# Reading a minibinder's interface with a DUF2057 protein

A glutamate in a loop, just past the end of a β-strand, is the landmark of this site on a DUF2057 domain-containing protein from Gammaproteobacteria. A 94-residue minibinder starts out lying along that strand. All structures and outcomes here are computed, and none reflects a measured affinity.

Target sequence: MKKLGMLLLSLVAFGASAAENLQLDLNLYLNNQLVKTHVVKTEEDKTQTVTADDILKFDVTPTLDEQIVTLTSALYKFENGSYNKFQEPKLMVNLNEPATIEVGTEGVEVYRIEITASKI

Starting binder: PDTFAKIKTKKGEFTVRVTELGLLIIESDDETIYVLPNETGKEYKLKSGKKIVIDEDDKSQYDKDGNLIAEIPKKKYKPKETAAALAAYKAAQA

Co-folded model of the target and the binder:
Amino acid sequence: MKKLGMLLLSLVAFGASAAENLQLDLNLYLNNQLVKTHVVKTEEDKTQTVTADDILKFDVTPTLDEQIVTLTSALYKFENGSYNKFQEPKLMVNLNEPATIEVGTEGVEVYRIEITASKI
Amino acid sequence: PDTFAKIKTKKGEFTVRVTELGLLIIESDDETIYVLPNETGKEYKLKSGKKIVIDEDDKSQYDKDGNLIAEIPKKKYKPKETAAALAAYKAAQA
């Protein structure tokens, strides 16, 4: 006696693609020399990592509230073969308005991050 | 050499600086504030109306508007050294 297997109901959930609704334009500097340019499209509350090899790593997480973007970040300098966190800047900026973070030791080692957030 | 953190936006510029002797200096477009290490937890009001608080546990400090304040060295306060550091800093800036 042969029994035919019943078809299963397959629930295909189309996850709505989260729309990437933010763009971050970043320039990273060491001692006034540009060491990395990066443009990233992202969504809120997603950490983006930008690395200038053997120099600097920058983590940034954007949160948008109307026209205000809160940028929660971490700066790591490359020393002794690893990236070591040395600052955790947090900014509140308007969309489309450039901001600059500059951190370091005067006349020795100065890191600068230029960042603009825009809605896409 | 001094260590510092600076934030620059369309609305202005804000700098937190720490000298070699541990003197904390807060600079804005309109004013400069000198904060002794033993004055942590005090609220400072800038001419802009912004208020800032210096936290004792600071690796990074933020004002009420979320602007970065630089990491403060965790040096033991020595009153004689701190007063001398302030006097020397003011003399150098004259």

That glutamate, the target's Glu106, forms a salt bridge with binder Arg17. The binder's first strand makes backbone hydrogen bonds with the target's Thr100, Glu102 and Gly104. Below, residues belong to the binder unless assigned to the target, and each mutant is made from and compared with the best design so far.

## The first strand and its surroundings

Q: What follows from Lys11Asn + Val18Lys + Glu56Ala + Ser60Tyr?

A: The combination is predicted to be neutral and is not kept. The pose shifts: Tyr60 makes a backbone hydrogen bond with target Lys90, and Lys10 and Lys59 form salt bridges with the target's Glu97 and Glu88. The other substituted positions make no lasting contact. Extra contacts alone do not guarantee a predicted gain.

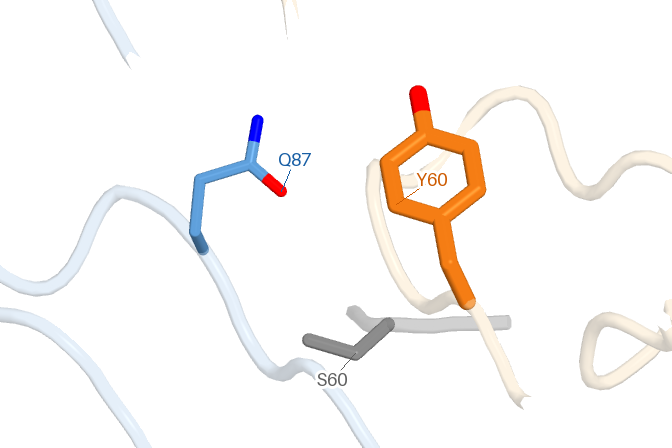
Ser60Tyr near target Gln87, with the old binder laid onto the new pose, the old side chain gray, the new one orange and target residues blue. Dashes in these pictures mark polar contacts in a single prediction; only those that persist from model to model count as bonds in the text.

Q: How does Ile7Val + Arg17Tyr fare?

A: This is a large predicted loss, with no reliable pose, and the starting design stays. Ile7 lay against target Leu91, and Arg17 paired with target Glu106. Shortening a hydrophobic side chain or removing a complementary charge could each be responsible.

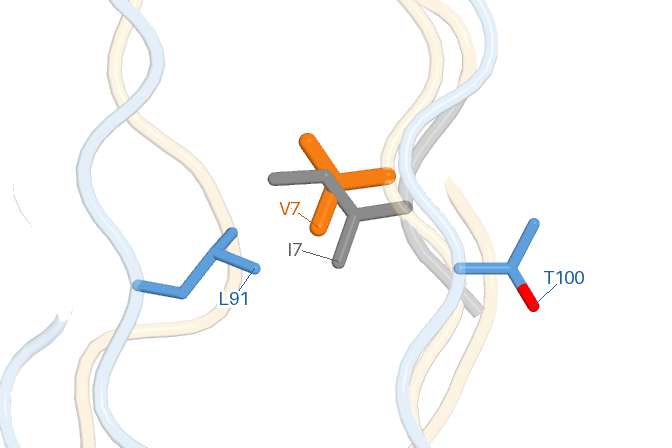
Ile7Val beside the target's Leu91 and Thr100.

## The eighth strand and the opposite edge

Q: What about Pro73Ser + Lys76Asn + Tyr77Phe + Glu81Asn?

A: This mutant is expected to be a much stronger binder and becomes the best design so far. None of the four original residues held a steady contact. In a shifted pose, Ser73 hydrogen-bonds through its backbone to target Gln87 and rests against target Glu88. Asn76 touches target Phe86 and hydrogen-bonds to its backbone, Phe77 meets target Gln87, and Asn81 stays clear.

Ile69 also gains a backbone hydrogen bond with target Met92, while Lys6 loses its salt bridge to target Glu102. Proline lacks a backbone NH, so replacing it may help the eighth strand pair with the target, though no substitution can be credited alone.

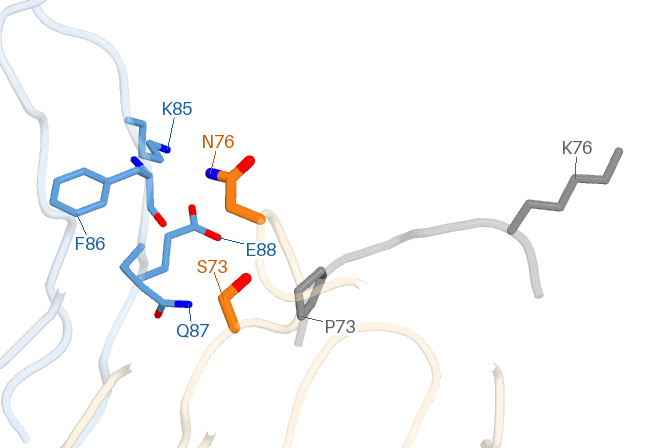
Pro73Ser and Lys76Asn beside the target's Lys85, Phe86, Gln87 and Glu88, with the old binder laid onto the new pose.

Q: Where does Asp2Asn + Lys8Val + Ala70Gln + Lys75Met lead?

A: It is predicted to be strongly deleterious and is dropped. Asn2 keeps its backbone bond to target Glu106 while removing a like-charge pairing, and Val8 adds contact with target Thr100. However, Gln70 loses alanine's faint contacts with the target's Lys90 and Leu91, and Met75 only grazes target Gln87. Ala5, Thr9 and Leu68 lose packing too. A poorer overall fit may outweigh the locally attractive changes.

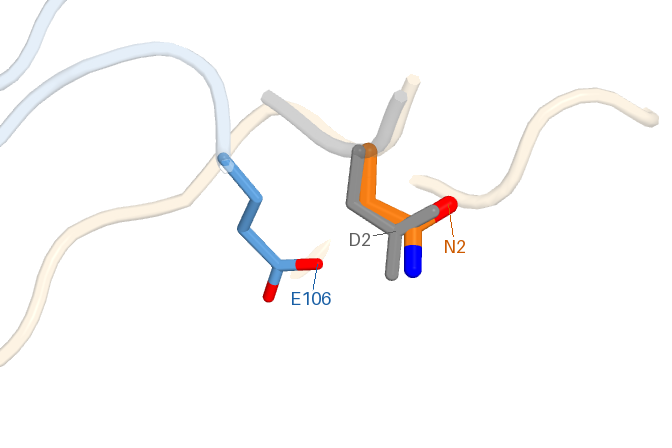
Asp2Asn beside target Glu106.

Q: What does Ser73Asn do?

A: It is predicted to be tolerated, and serine stays. Asparagine preserves the backbone bond to target Gln87 and turns the contact with target Glu88 into a hydrogen bond. Either small polar residue seems to suit this position.

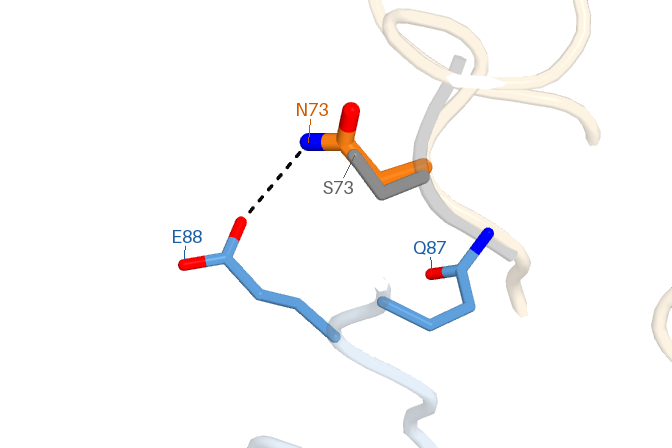
Ser73Asn beside the target's Gln87 and Glu88.

Q: And Ile69Val?

A: No change in affinity is expected, so isoleucine remains. Both residues bond to target Met92 through the backbone, which does not require isoleucine's extra carbon.

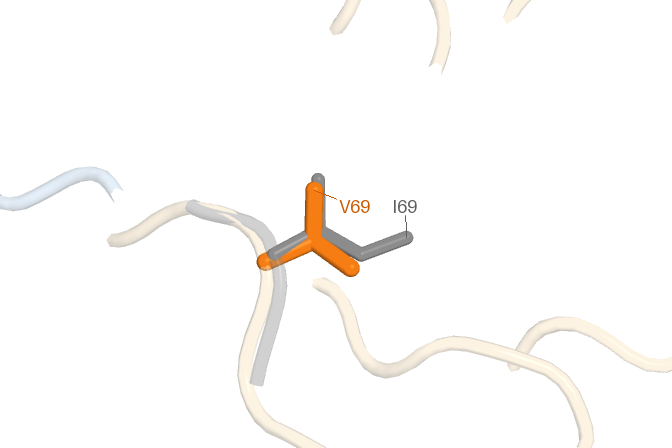
Ile69Val, with no target residue close enough to draw.

## The aromatic residue on the first strand

Q: What comes of Phe4Trp + Lys10Gln?

A: The pair is predicted to be neutral and is set aside. Phe4 lies across the target's Glu102, Gly104, Glu106 and Val110. Tryptophan covers much the same patch, reaching target Thr105 and hydrogen-bonding to target Glu102. Gln10 exchanges a salt bridge with target Glu97 for a hydrogen bond to target Asn94, while Arg17 loses its salt bridge. These trades may cancel.

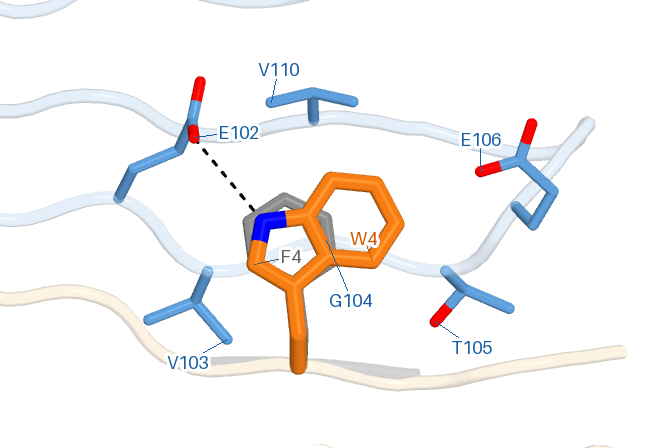
Phe4Trp against the target's Glu102 through Glu106 and Val110.

Q: How does Phe4Tyr compare?

A: Tyrosine is predicted to be tolerated, but phenylalanine stays. The ring keeps most of its packing and the backbone bond to target Gly104, and a hydrogen bond to target Glu102 appears. That bond may merely replace one with water.

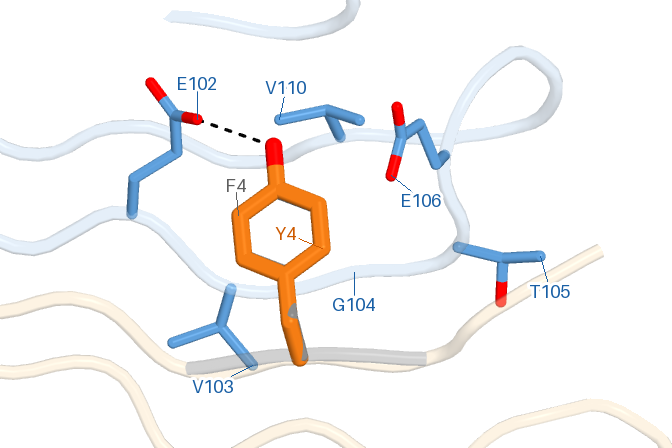
Tyr replacing Phe4 against the target's Glu102 through Glu106 and Val110.

## The sixth and seventh strands

Q: What is the effect of Ile52Val?

A: It is predicted to be beneficial and is carried forward. Neither residue has a steady contact with the target, so the contacts do not explain the result.

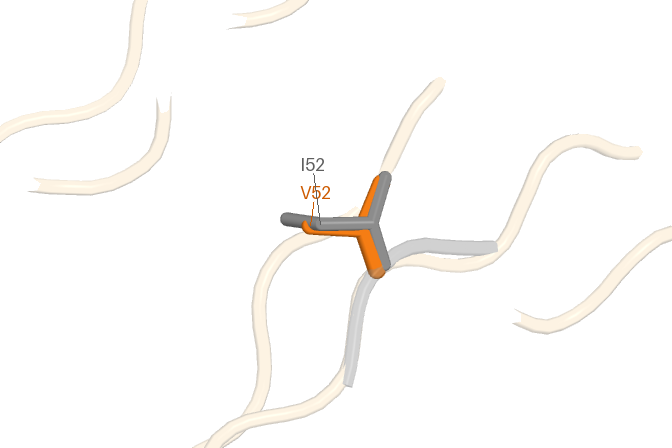
Ile52Val, with no target residue within drawing range.

Q: What happens with Asp58Lys?

A: The charge reversal is predicted to be neutral and is not adopted. Both side chains stay clear of the target, which probably makes their charge unimportant.

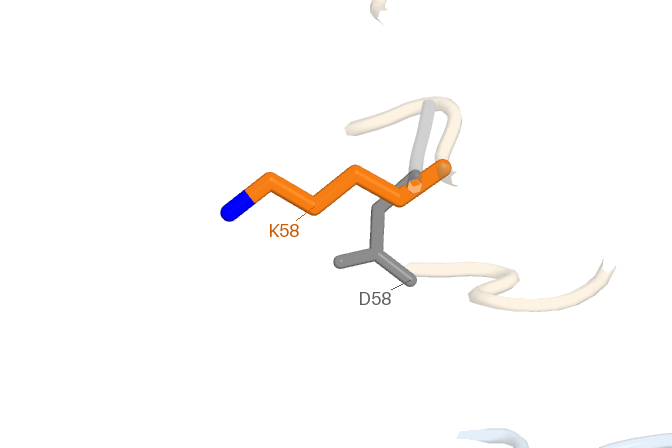
Asp58Lys, with no target residue near enough to show.

## Along both edges of the interface

Q: How does Pro1Glu + Asp2Gln + Ala5Arg + Ile69Leu turn out?

A: It is expected to reduce affinity sharply and is discarded. Pro1 had rested on the target's Thr105 and Val108, whereas Glu1 only brushes the former. Position 2 loses its backbone bond to target Glu106, and position 69 its bond to target Met92. Arg5 adds a hydrogen bond to target Gln87, and new contacts form in the shifted pose, but these apparently cannot offset loosening both edges.

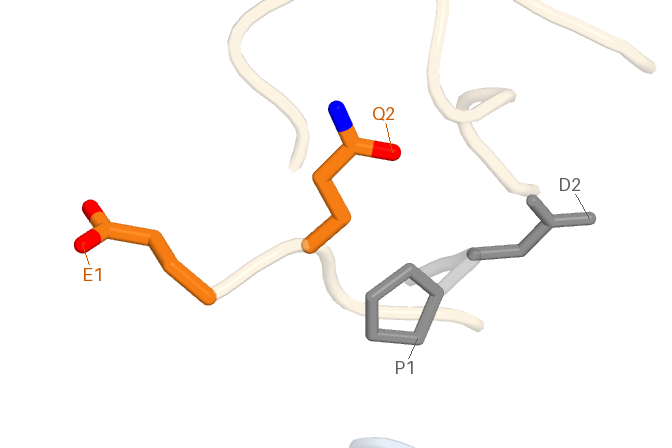
Asp2Gln and Pro1Glu, with the old binder laid onto the new pose and no target residue close enough to draw.

Q: What does Lys11Arg bring?

A: The predicted effect is neutral, so lysine stays. Arginine turns a glancing contact into a hydrogen bond with the backbone of target Met92, but neighboring Lys10 loses its salt bridge to target Glu97, plausibly an even exchange.

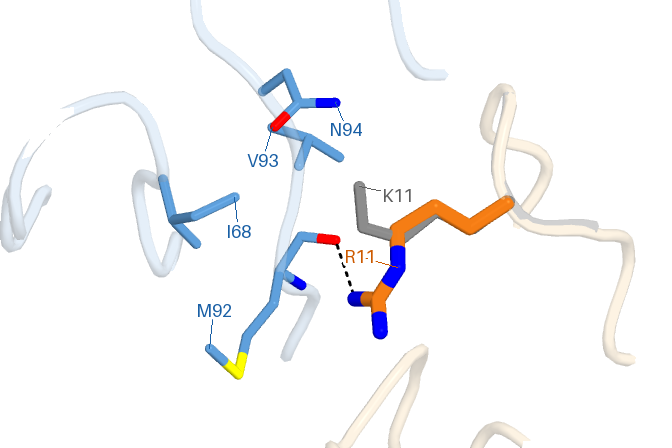
Lys11Arg near the target's Ile68, Met92, Val93 and Asn94.

Q: What results from Lys8Tyr + Lys59Ile?

A: The pair is expected to enhance affinity and becomes the best design so far. Tyr8 retains the backbone bond to target Thr100 and now packs against that residue, while position 59 has no steady contact before or after. The packing may help, but it is not isolated here, and Val8 made a similar contact in a mutant predicted to be much weaker.

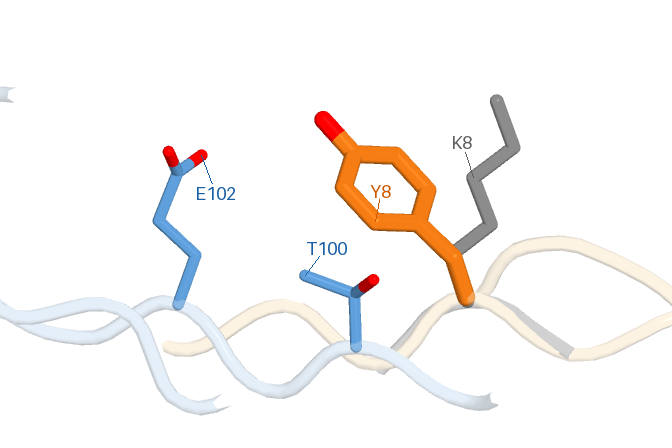
Lys8Tyr beside the target's Thr100 and Glu102.

Q: How about Lys6Arg + Leu68Ile?

A: These are predicted to be tolerated, and neither is kept. Arg6 adds a salt bridge to its backbone bond with target Glu102. Ile68 gives up leucine's packing on the target's Lys90 and Met92, which may offset that addition.

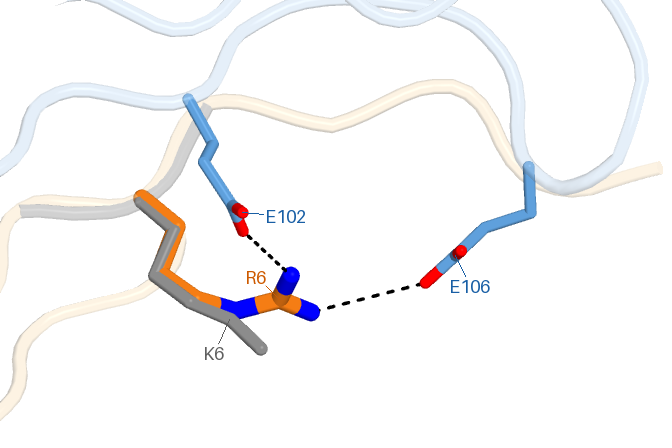
Lys6Arg beside the target's Glu102 and Glu106.

Q: What does Ile72Lys do?

A: This single substitution is predicted to be severely damaging, and isoleucine stays. Isoleucine only skims target Gln87, and lysine comes near target Glu88 as well without forming a salt bridge. Elsewhere, Ile7 loses contact with target Pro89. These small changes hardly explain the loss, but isoleucine's hydrophobic, strand-favoring side chain may help hold the eighth strand in place.

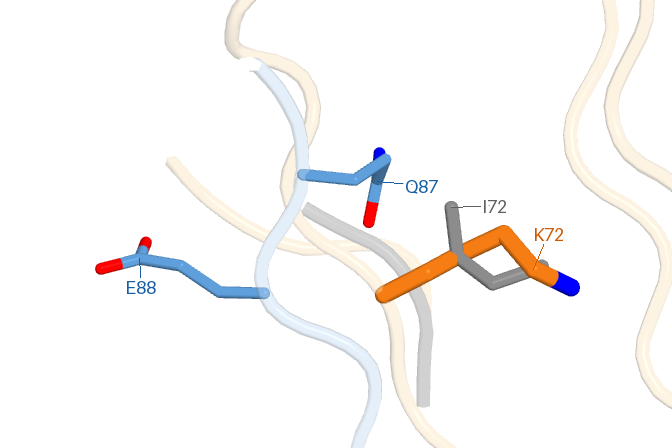
Ile72Lys near the target's Gln87 and Glu88.

Q: What follows from Phe4Trp + Tyr8Met?

A: The mutant is predicted to be neutral and is not retained. Met8 reproduces tyrosine's contacts with target Thr100. Trp4 again hydrogen-bonds to target Glu102, and again the salt bridge between Arg17 and target Glu106 disappears, suggesting that the larger ring has a cost.

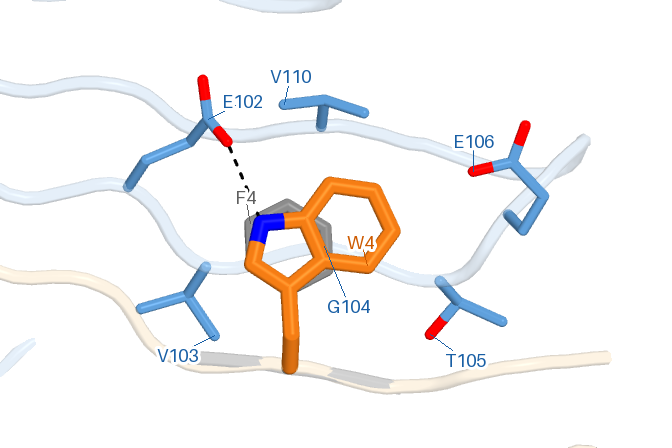
Phe4Trp over the target's Glu102 through Glu106 and Val110.

## What this target wants

The best design overall carries Lys8Tyr + Ile52Val + Lys59Ile + Pro73Ser + Lys76Asn + Tyr77Phe + Glu81Asn. Its modelled interface is confident, and it is expected to be a far stronger binder than the start.

Final binder: PDTFAKIYTKKGEFTVRVTELGLLIIESDDETIYVLPNETGKEYKLKSGKKVVIDEDDISQYDKDGNLIAEISKKNFKPKNTAAALAAYKAAQA

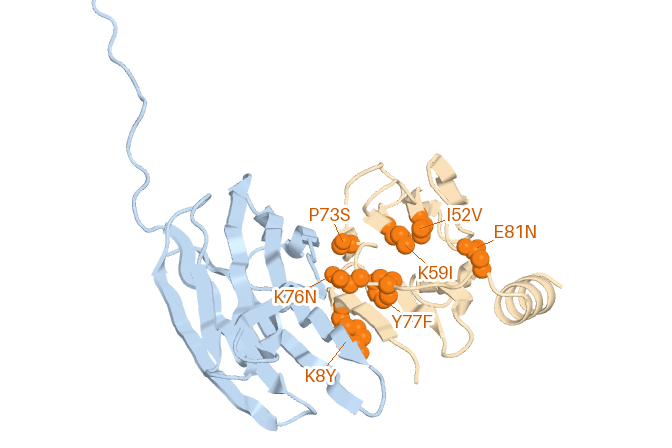
The final complex, with the target pale blue, the binder pale orange and side chains that differ from the start as orange spheres.

The predictions favor backbone pairing along two edges. Binder positions 2, 4, 6 and 8 follow the target from Glu106 back to Thr100, while 69, 71 and 73 meet the target's Met92, Lys90 and Gln87.

Among side chains, they favor an aromatic ring at 4, tyrosine or methionine at 8, serine or asparagine at 73, and isoleucine or valine at 69. The favored design also has Asn76 against target Phe86, Ile7 against the target's Pro89 and Leu91, and Lys10, Arg17 and Lys75 paired with target glutamates, though none of these was tested alone.

The predictions argue against lysine at 72, against changing Ile7 and Arg17 together to valine and tyrosine, and against combinations that break backbone pairing or loosen packing. An added side-chain hydrogen bond or salt bridge is not, by itself, enough for a predicted gain.